# Side-chain replacements in an antibody Fv directed at ribonuclease VapC

The chosen site on ribonuclease VapC from Actinomycetes posed a problem of mixed chemistry. Its helices and loops placed acidic and basic side chains beside aromatic and aliphatic ones, so a binder had to cover nonpolar surface while accommodating charges of both signs.

Target sequence: MTTTSIPVAIGDTSGLIAFFNADDKHHAAARATIASIGHLVVSPCILAELDYLLATRKGPHVSNPILGYIASRVASGRWEVPGIGPMLPAVHAVLQDYPGIGLADATNVVLAREFRTNAIVTLDWKHFRMIRPLTPHEAFHMLPGD

Starting antibody Fv: VH: QVQLQQSGAELVRPGTSVKISCKASGYNFKKFLTGWVKQRPGHGLEWIGDILPKNGSTNYNEKFKGKATLTADTSSSTAYMQLSSLTSEDSAVYFCATDQFYFEYWGQGTTLTVSS VL: DIQMTQSSSSFSVSLGDRTTITCKASEDITTKLAWFQQKPGNAPRLLISGASNLETGVPSRFSGSGSGKDYTLSITSLQTEDVATYYCQQSLGGTDTFGGGTKLEIK

Nothing was measured in the laboratory: all structures were computed, and every effect was judged from those predictions. Antibody residues are labelled HC (heavy chain) or LC (light chain) and numbered sequentially along each chain; unlabelled residues belong to the target. Each trial was made from, and compared with, the best design so far, called the reference.

## 1. HC F32Y and LC E27N

HC Phe32, in CDR-H1, lay against Tyr98 and Met130, while LC Glu27, in CDR-L1, formed a salt bridge with Lys25 and a hydrogen bond with His26. The pair of replacements ranked higher and was carried forward.

HC Tyr32 retained the Met130 contact, and neighbouring HC Lys31 gained a salt bridge to Asp97. LC Asn27 hydrogen-bonded to Asp24 and the Lys25 backbone. A neutral amide may have suited this loop of mixed charge, although neither replacement was tested alone.

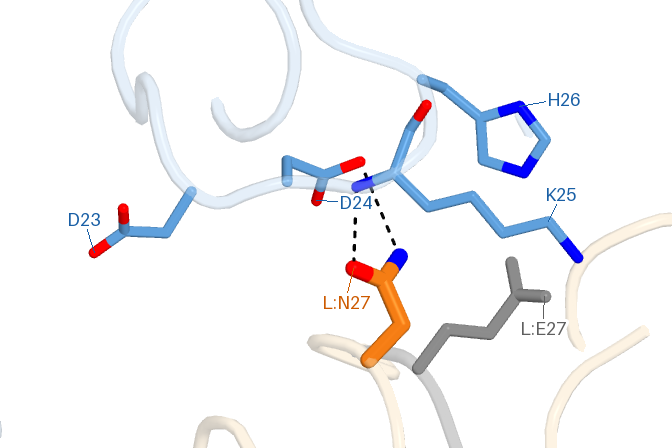
LC E27N beside target Asp23, Asp24, Lys25 and His26, with the old side chain gray, the new one orange and target residues blue. Only one of the repeated predictions is pictured each time, with dashes for its possible hydrogen bonds; the text counts only contacts that most of the models share.

## 2. LC T30Q and LC D96E

LC Thr30 rested on Ser14 and Ile17, and LC Asp96, in CDR-L3, paired with Lys126. With both lengthened, the design ranked about level with the reference and was not adopted.

LC Gln30 added a hydrogen bond to the Ser14 backbone and LC Glu96 preserved the salt bridge, but LC Leu92 lost contact with Asp124. Small gains and losses may have cancelled.

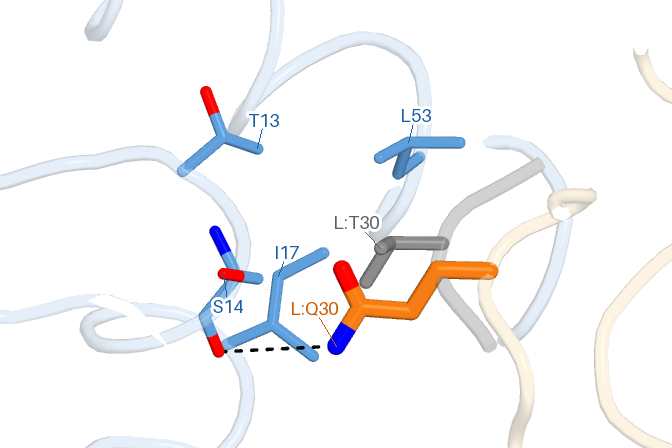
LC T30Q with target Thr13, Ser14, Ile17 and Leu53.

## 3. LC G93D and LC G94V

In CDR-L3, LC Gly93 made a main-chain hydrogen bond with Leu123, and LC Gly94 only grazed Leu123, Trp125 and Lys126. The replacements were predicted to impair binding and were discarded.

Both new side chains met Trp125, but the hydrogen bond disappeared. The glycines had probably allowed a close backbone approach that larger residues obstructed.

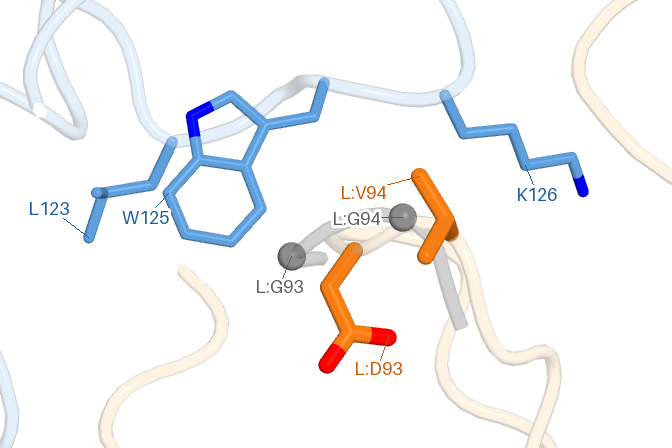
LC G93D and G94V with target Leu123, Trp125 and Lys126.

## 4. HC T58D, HC N59V and HC Y102R

HC Thr58 and HC Asn59, in CDR-H2, were marginally in contact with Arg129; HC Tyr102, in CDR-H3, had no stable partner. This combination outperformed the reference in silico and succeeded it.

Only HC Val59 made a firm new contact, plausibly against the aliphatic stem of Arg129. HC Asp58 formed no salt bridge and HC Arg102 found no steady partner, though indirect contributions from either remained possible.

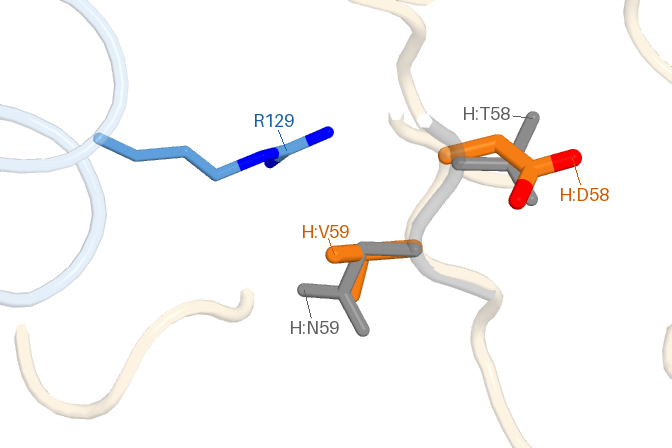
HC N59V and T58D beside target Arg129.

## 5. HC Y32I and HC D58E

HC Tyr32 leaned on Met130, whereas HC Asp58 scarcely reached Arg129. The variant ranked far lower, and the reference stood.

HC Glu58 remained peripheral, but HC Ile32 had no lasting target contact. HC Lys31 also lost Tyr98 and its hydrogen bond to the Asp97 backbone, and HC Phe101 lost Ile131. The aromatic ring may therefore have supported its neighbours in a way that a branched side chain could not.

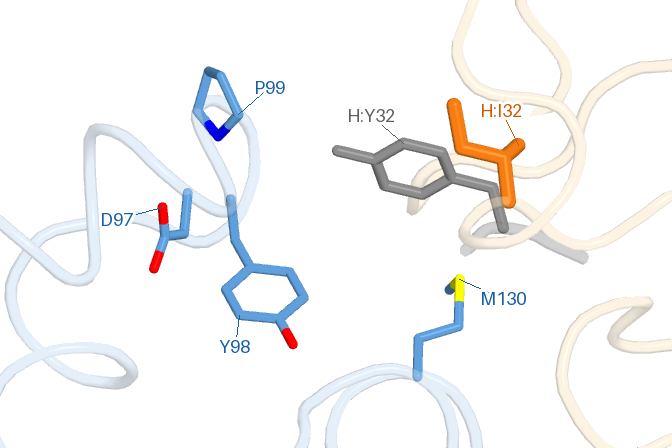
HC Y32I with target Asp97, Tyr98, Pro99 and Met130.

## 6. HC K54R and HC D58T

HC Lys54, in CDR-H2, hydrogen-bonded to the Met130 backbone close to the like charge of Arg132. HC Asp58, here returned to threonine, lay at the fringe of Arg129. These changes were predicted to boost binding, and the design became the reference.

HC Arg54 kept the hydrogen bond and now packed against Arg132. Guanidinium groups can stack despite their shared charge, which offered one explanation. HC Thr58 stayed marginal, while new contacts joined HC Arg102 to Gly100 and LC Lys32 to Asp124.

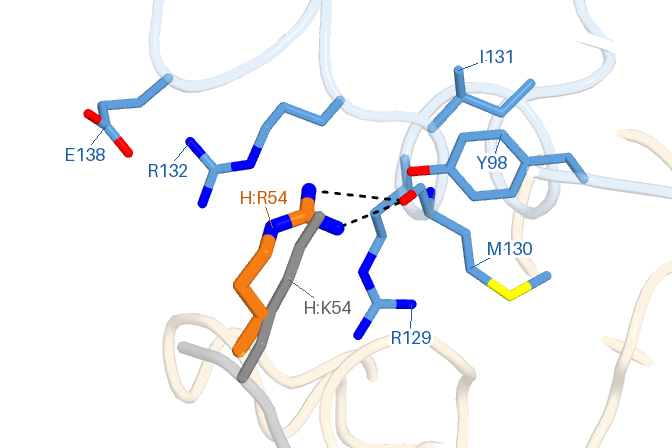
HC K54R with target Tyr98, Arg129, Met130, Ile131, Arg132 and Glu138.

## 7. HC F101G and HC R102Y

HC Phe101, in CDR-H3, nestled among Tyr98, Gly100, Ile101, His127, Met130 and Ile131, and HC Arg102 touched Gly100. The design underperformed in silico and was set aside.

HC Gly101 merely brushed Lys126 and His127, and HC Tyr102 made no steady contact. Vacating a largely hydrophobic pocket was the likely cost, which a new hydrogen bond from HC Tyr32 to the Asp97 backbone did not repay.

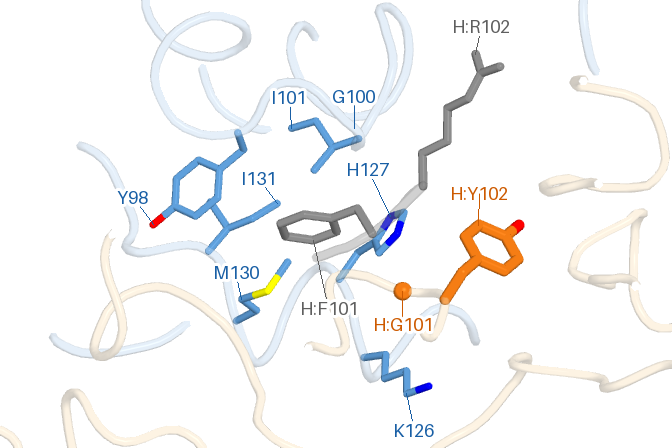
HC F101G and R102Y with target Tyr98, Gly100, Ile101, Lys126, His127, Met130 and Ile131.

## 8. HC V59N and HC F101G

Removal of the pocket-filling HC Phe101 ring was next combined with reversion of HC Val59, which lay along Arg129. The result ranked lower and was not kept.

HC Asn59 largely relinquished Arg129, and HC Gly101 offered only a backbone hydrogen bond to His127. HC Tyr32 picked up Asp97 and Tyr98 as HC Lys31 loosened its hold on Asp97. Two declines sharing HC F101G implicated the missing ring, although each also undid an adopted replacement.

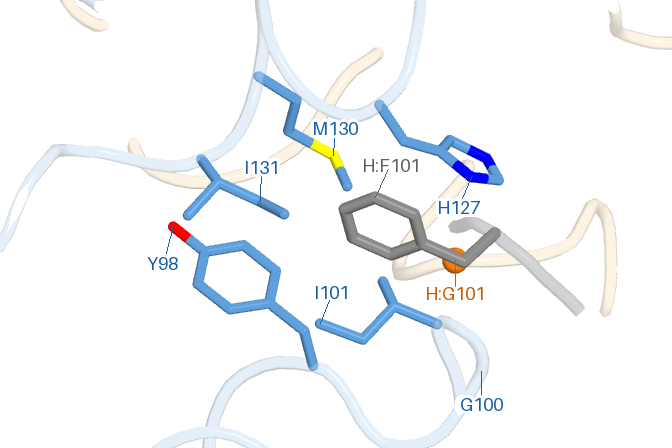
HC F101G with target Tyr98, Gly100, Ile101, His127, Met130 and Ile131.

## 9. HC V59L and LC L92Q

HC Val59 contacted Arg129, and LC Leu92 sat against Leu123. Replacing both was predicted to diminish binding, so the reference was unchanged.

HC Leu59 hardly touched Arg129, suggesting that shape mattered there as well as hydrophobicity. LC Gln92 still met Leu123, but a polar amide was probably a poorer partner for it. HC Arg102 also parted from Gly100.

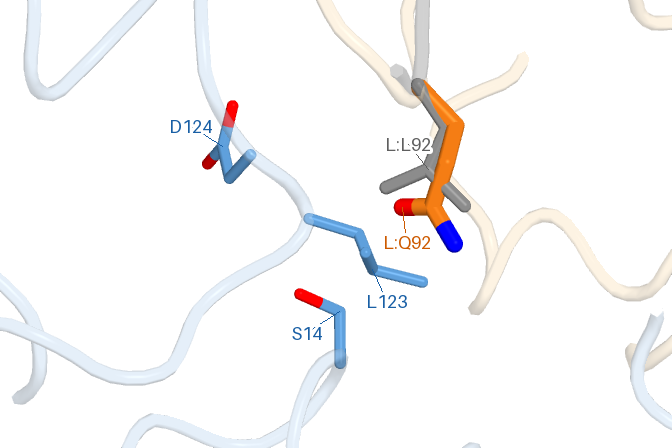
LC L92Q with target Ser14, Leu123 and Asp124.

## 10. HC K31R and LC S91P

HC Lys31 engaged Asp97 through a salt bridge and a backbone hydrogen bond, and packed on both Asp97 and Tyr98. LC Ser91 only skirted Asp124 and Lys126. The variant ranked below the reference and was dropped.

HC Arg31 preserved most of those interactions and LC Pro91 remained marginal, so the direct contacts explained little. Proline may have distorted CDR-L3; nearby, LC Lys32 no longer packed on Asp124.

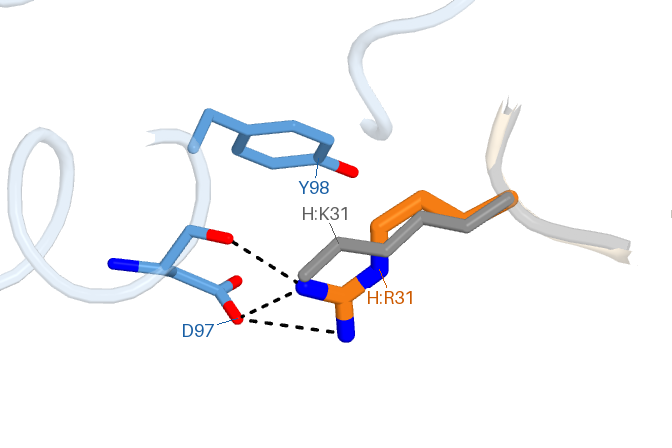
HC K31R with target Asp97 and Tyr98.

## 11. HC Y32I and HC F103A

Two aromatic residues were replaced: HC Tyr32, against Met130, and HC Phe103, against Gly100. In silico, the variant underperformed and was not retained.

HC Ile32 did reach Met130 this time, yet HC Lys31 lost its salt bridge to Asp97, and HC Ala103 had no stable target contact. Touching Met130 thus seemed insufficient at HC position 32, though the loss of either ring could have been responsible.

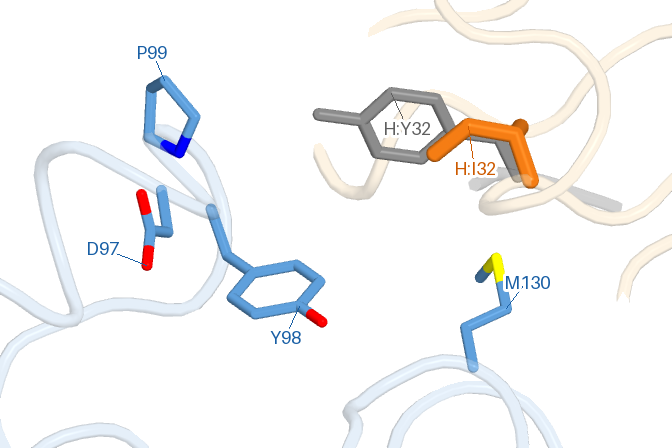
HC Y32I with target Asp97, Tyr98, Pro99 and Met130.

## 12. HC S57A, HC D99E and HC F101N

HC Ser57 hydrogen-bonded to Arg129, HC Asp99 paired with Lys126 and touched Met130, and HC Phe101 occupied its pocket. Together the replacements were predicted to impair binding severely, and none was carried forward.

HC Ala57 lost the hydrogen bonding, while HC Glu99 kept the salt bridge but left Met130. HC Asn101 exchanged the ring's extensive packing for a hydrogen bond to His127. Weakening adjacent polar and nonpolar anchors at once probably explained the size of the fall.

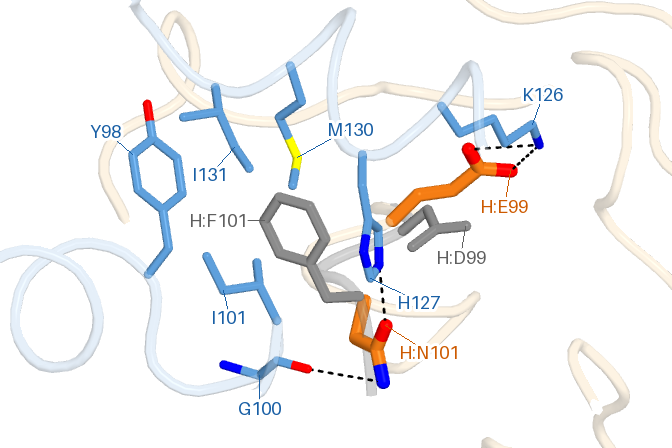
HC F101N and D99E with target Tyr98, Gly100, Ile101, Lys126, His127, Met130 and Ile131.

## 13. HC Y32L and LC G93T

HC Tyr32 bordered Met130, and LC Gly93 was bonded backbone to backbone with Leu123. This design ranked far below the reference, which remained in place.

HC Leu32 barely reached Met130, and HC Lys31 lost its packing and backbone hydrogen bond. LC Thr93 touched Trp125 but gave up Leu123, as aspartate had, while LC Leu92 gained a main-chain bond to Trp125. Disturbances in the two chains may have compounded.

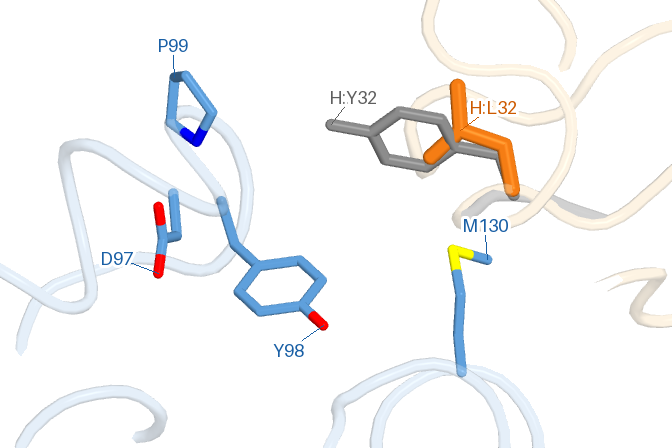
HC Y32L with target Asp97, Tyr98, Pro99 and Met130.

## 14. HC L33N and LC D28Q

HC Leu33 spanned Lys126 and Met130, and LC Asp28 formed a salt bridge with Arg57. The replacements were predicted to diminish binding and were not adopted.

HC Asn33 retained only Met130, LC Gln28 hydrogen-bonded to Asp24 instead of pairing with Arg57, and HC Ser57 lost its backbone bond to Arg129. Neutral amides apparently made poor substitutes for nonpolar packing, an ion pair, or both.

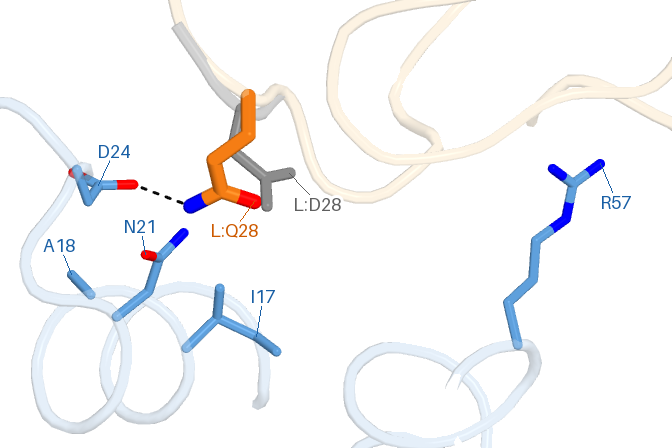
LC D28Q with target Ile17, Ala18, Asn21, Asp24 and Arg57.

## What the predictions favoured

The best design came from trial 6 and carried HC F32Y, K54R, N59V and Y102R with LC E27N. It ranked far higher than the starting Fv, and its interface was predicted with confidence.

Final antibody Fv: VH: QVQLQQSGAELVRPGTSVKISCKASGYNFKKYLTGWVKQRPGHGLEWIGDILPRNGSTVYNEKFKGKATLTADTSSSTAYMQLSSLTSEDSAVYFCATDQFRFEYWGQGTTLTVSS VL: DIQMTQSSSSFSVSLGDRTTITCKASNDITTKLAWFQQKPGNAPRLLISGASNLETGVPSRFSGSGSGKDYTLSITSLQTEDVATYYCQQSLGGTDTFGGGTKLEIK

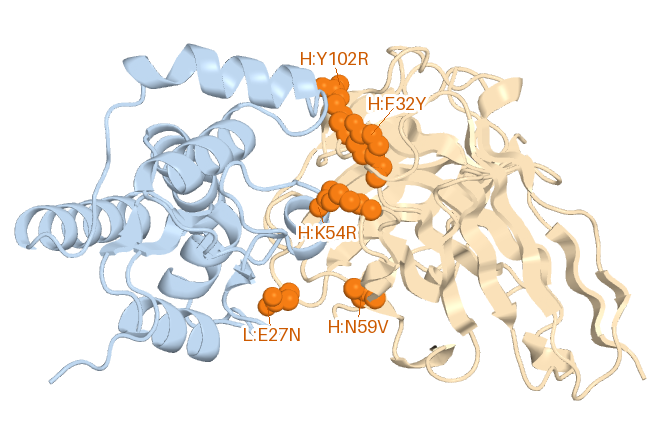
The final complex, with the target pale blue, the binder pale orange and side chains that differ from the start as orange spheres.

Because replacements were always grouped, preferences at single positions remained inferences. The predictions favoured a hydrophobic centre around Met130, with phenylalanine at HC 101 filling the pocket, an aromatic residue at HC 32, and leucines at HC 33 and HC 52.

Around that centre, they favoured complementary charges: HC Lys31 for Asp97, HC Asp50 for Arg129, HC Asp99 and LC Asp96 for Lys126, LC Lys32 for Asp124, and LC Asp28 for Arg57. The best design also placed hydrogen-bonding HC Ser57 and compact HC Val59 at Arg129, HC Arg54 against Arg132, and neutral LC Asn27 beside Asp24 and Lys25. Near Leu123, it kept nonpolar LC Leu92 and the bare backbone of LC Gly93.

The changes to avoid, on this computed evidence, were small or polar residues at HC 101, aliphatic residues at HC 32, side chains at LC 93, and isolated hydrogen bonds gained at the expense of packing or ion pairs.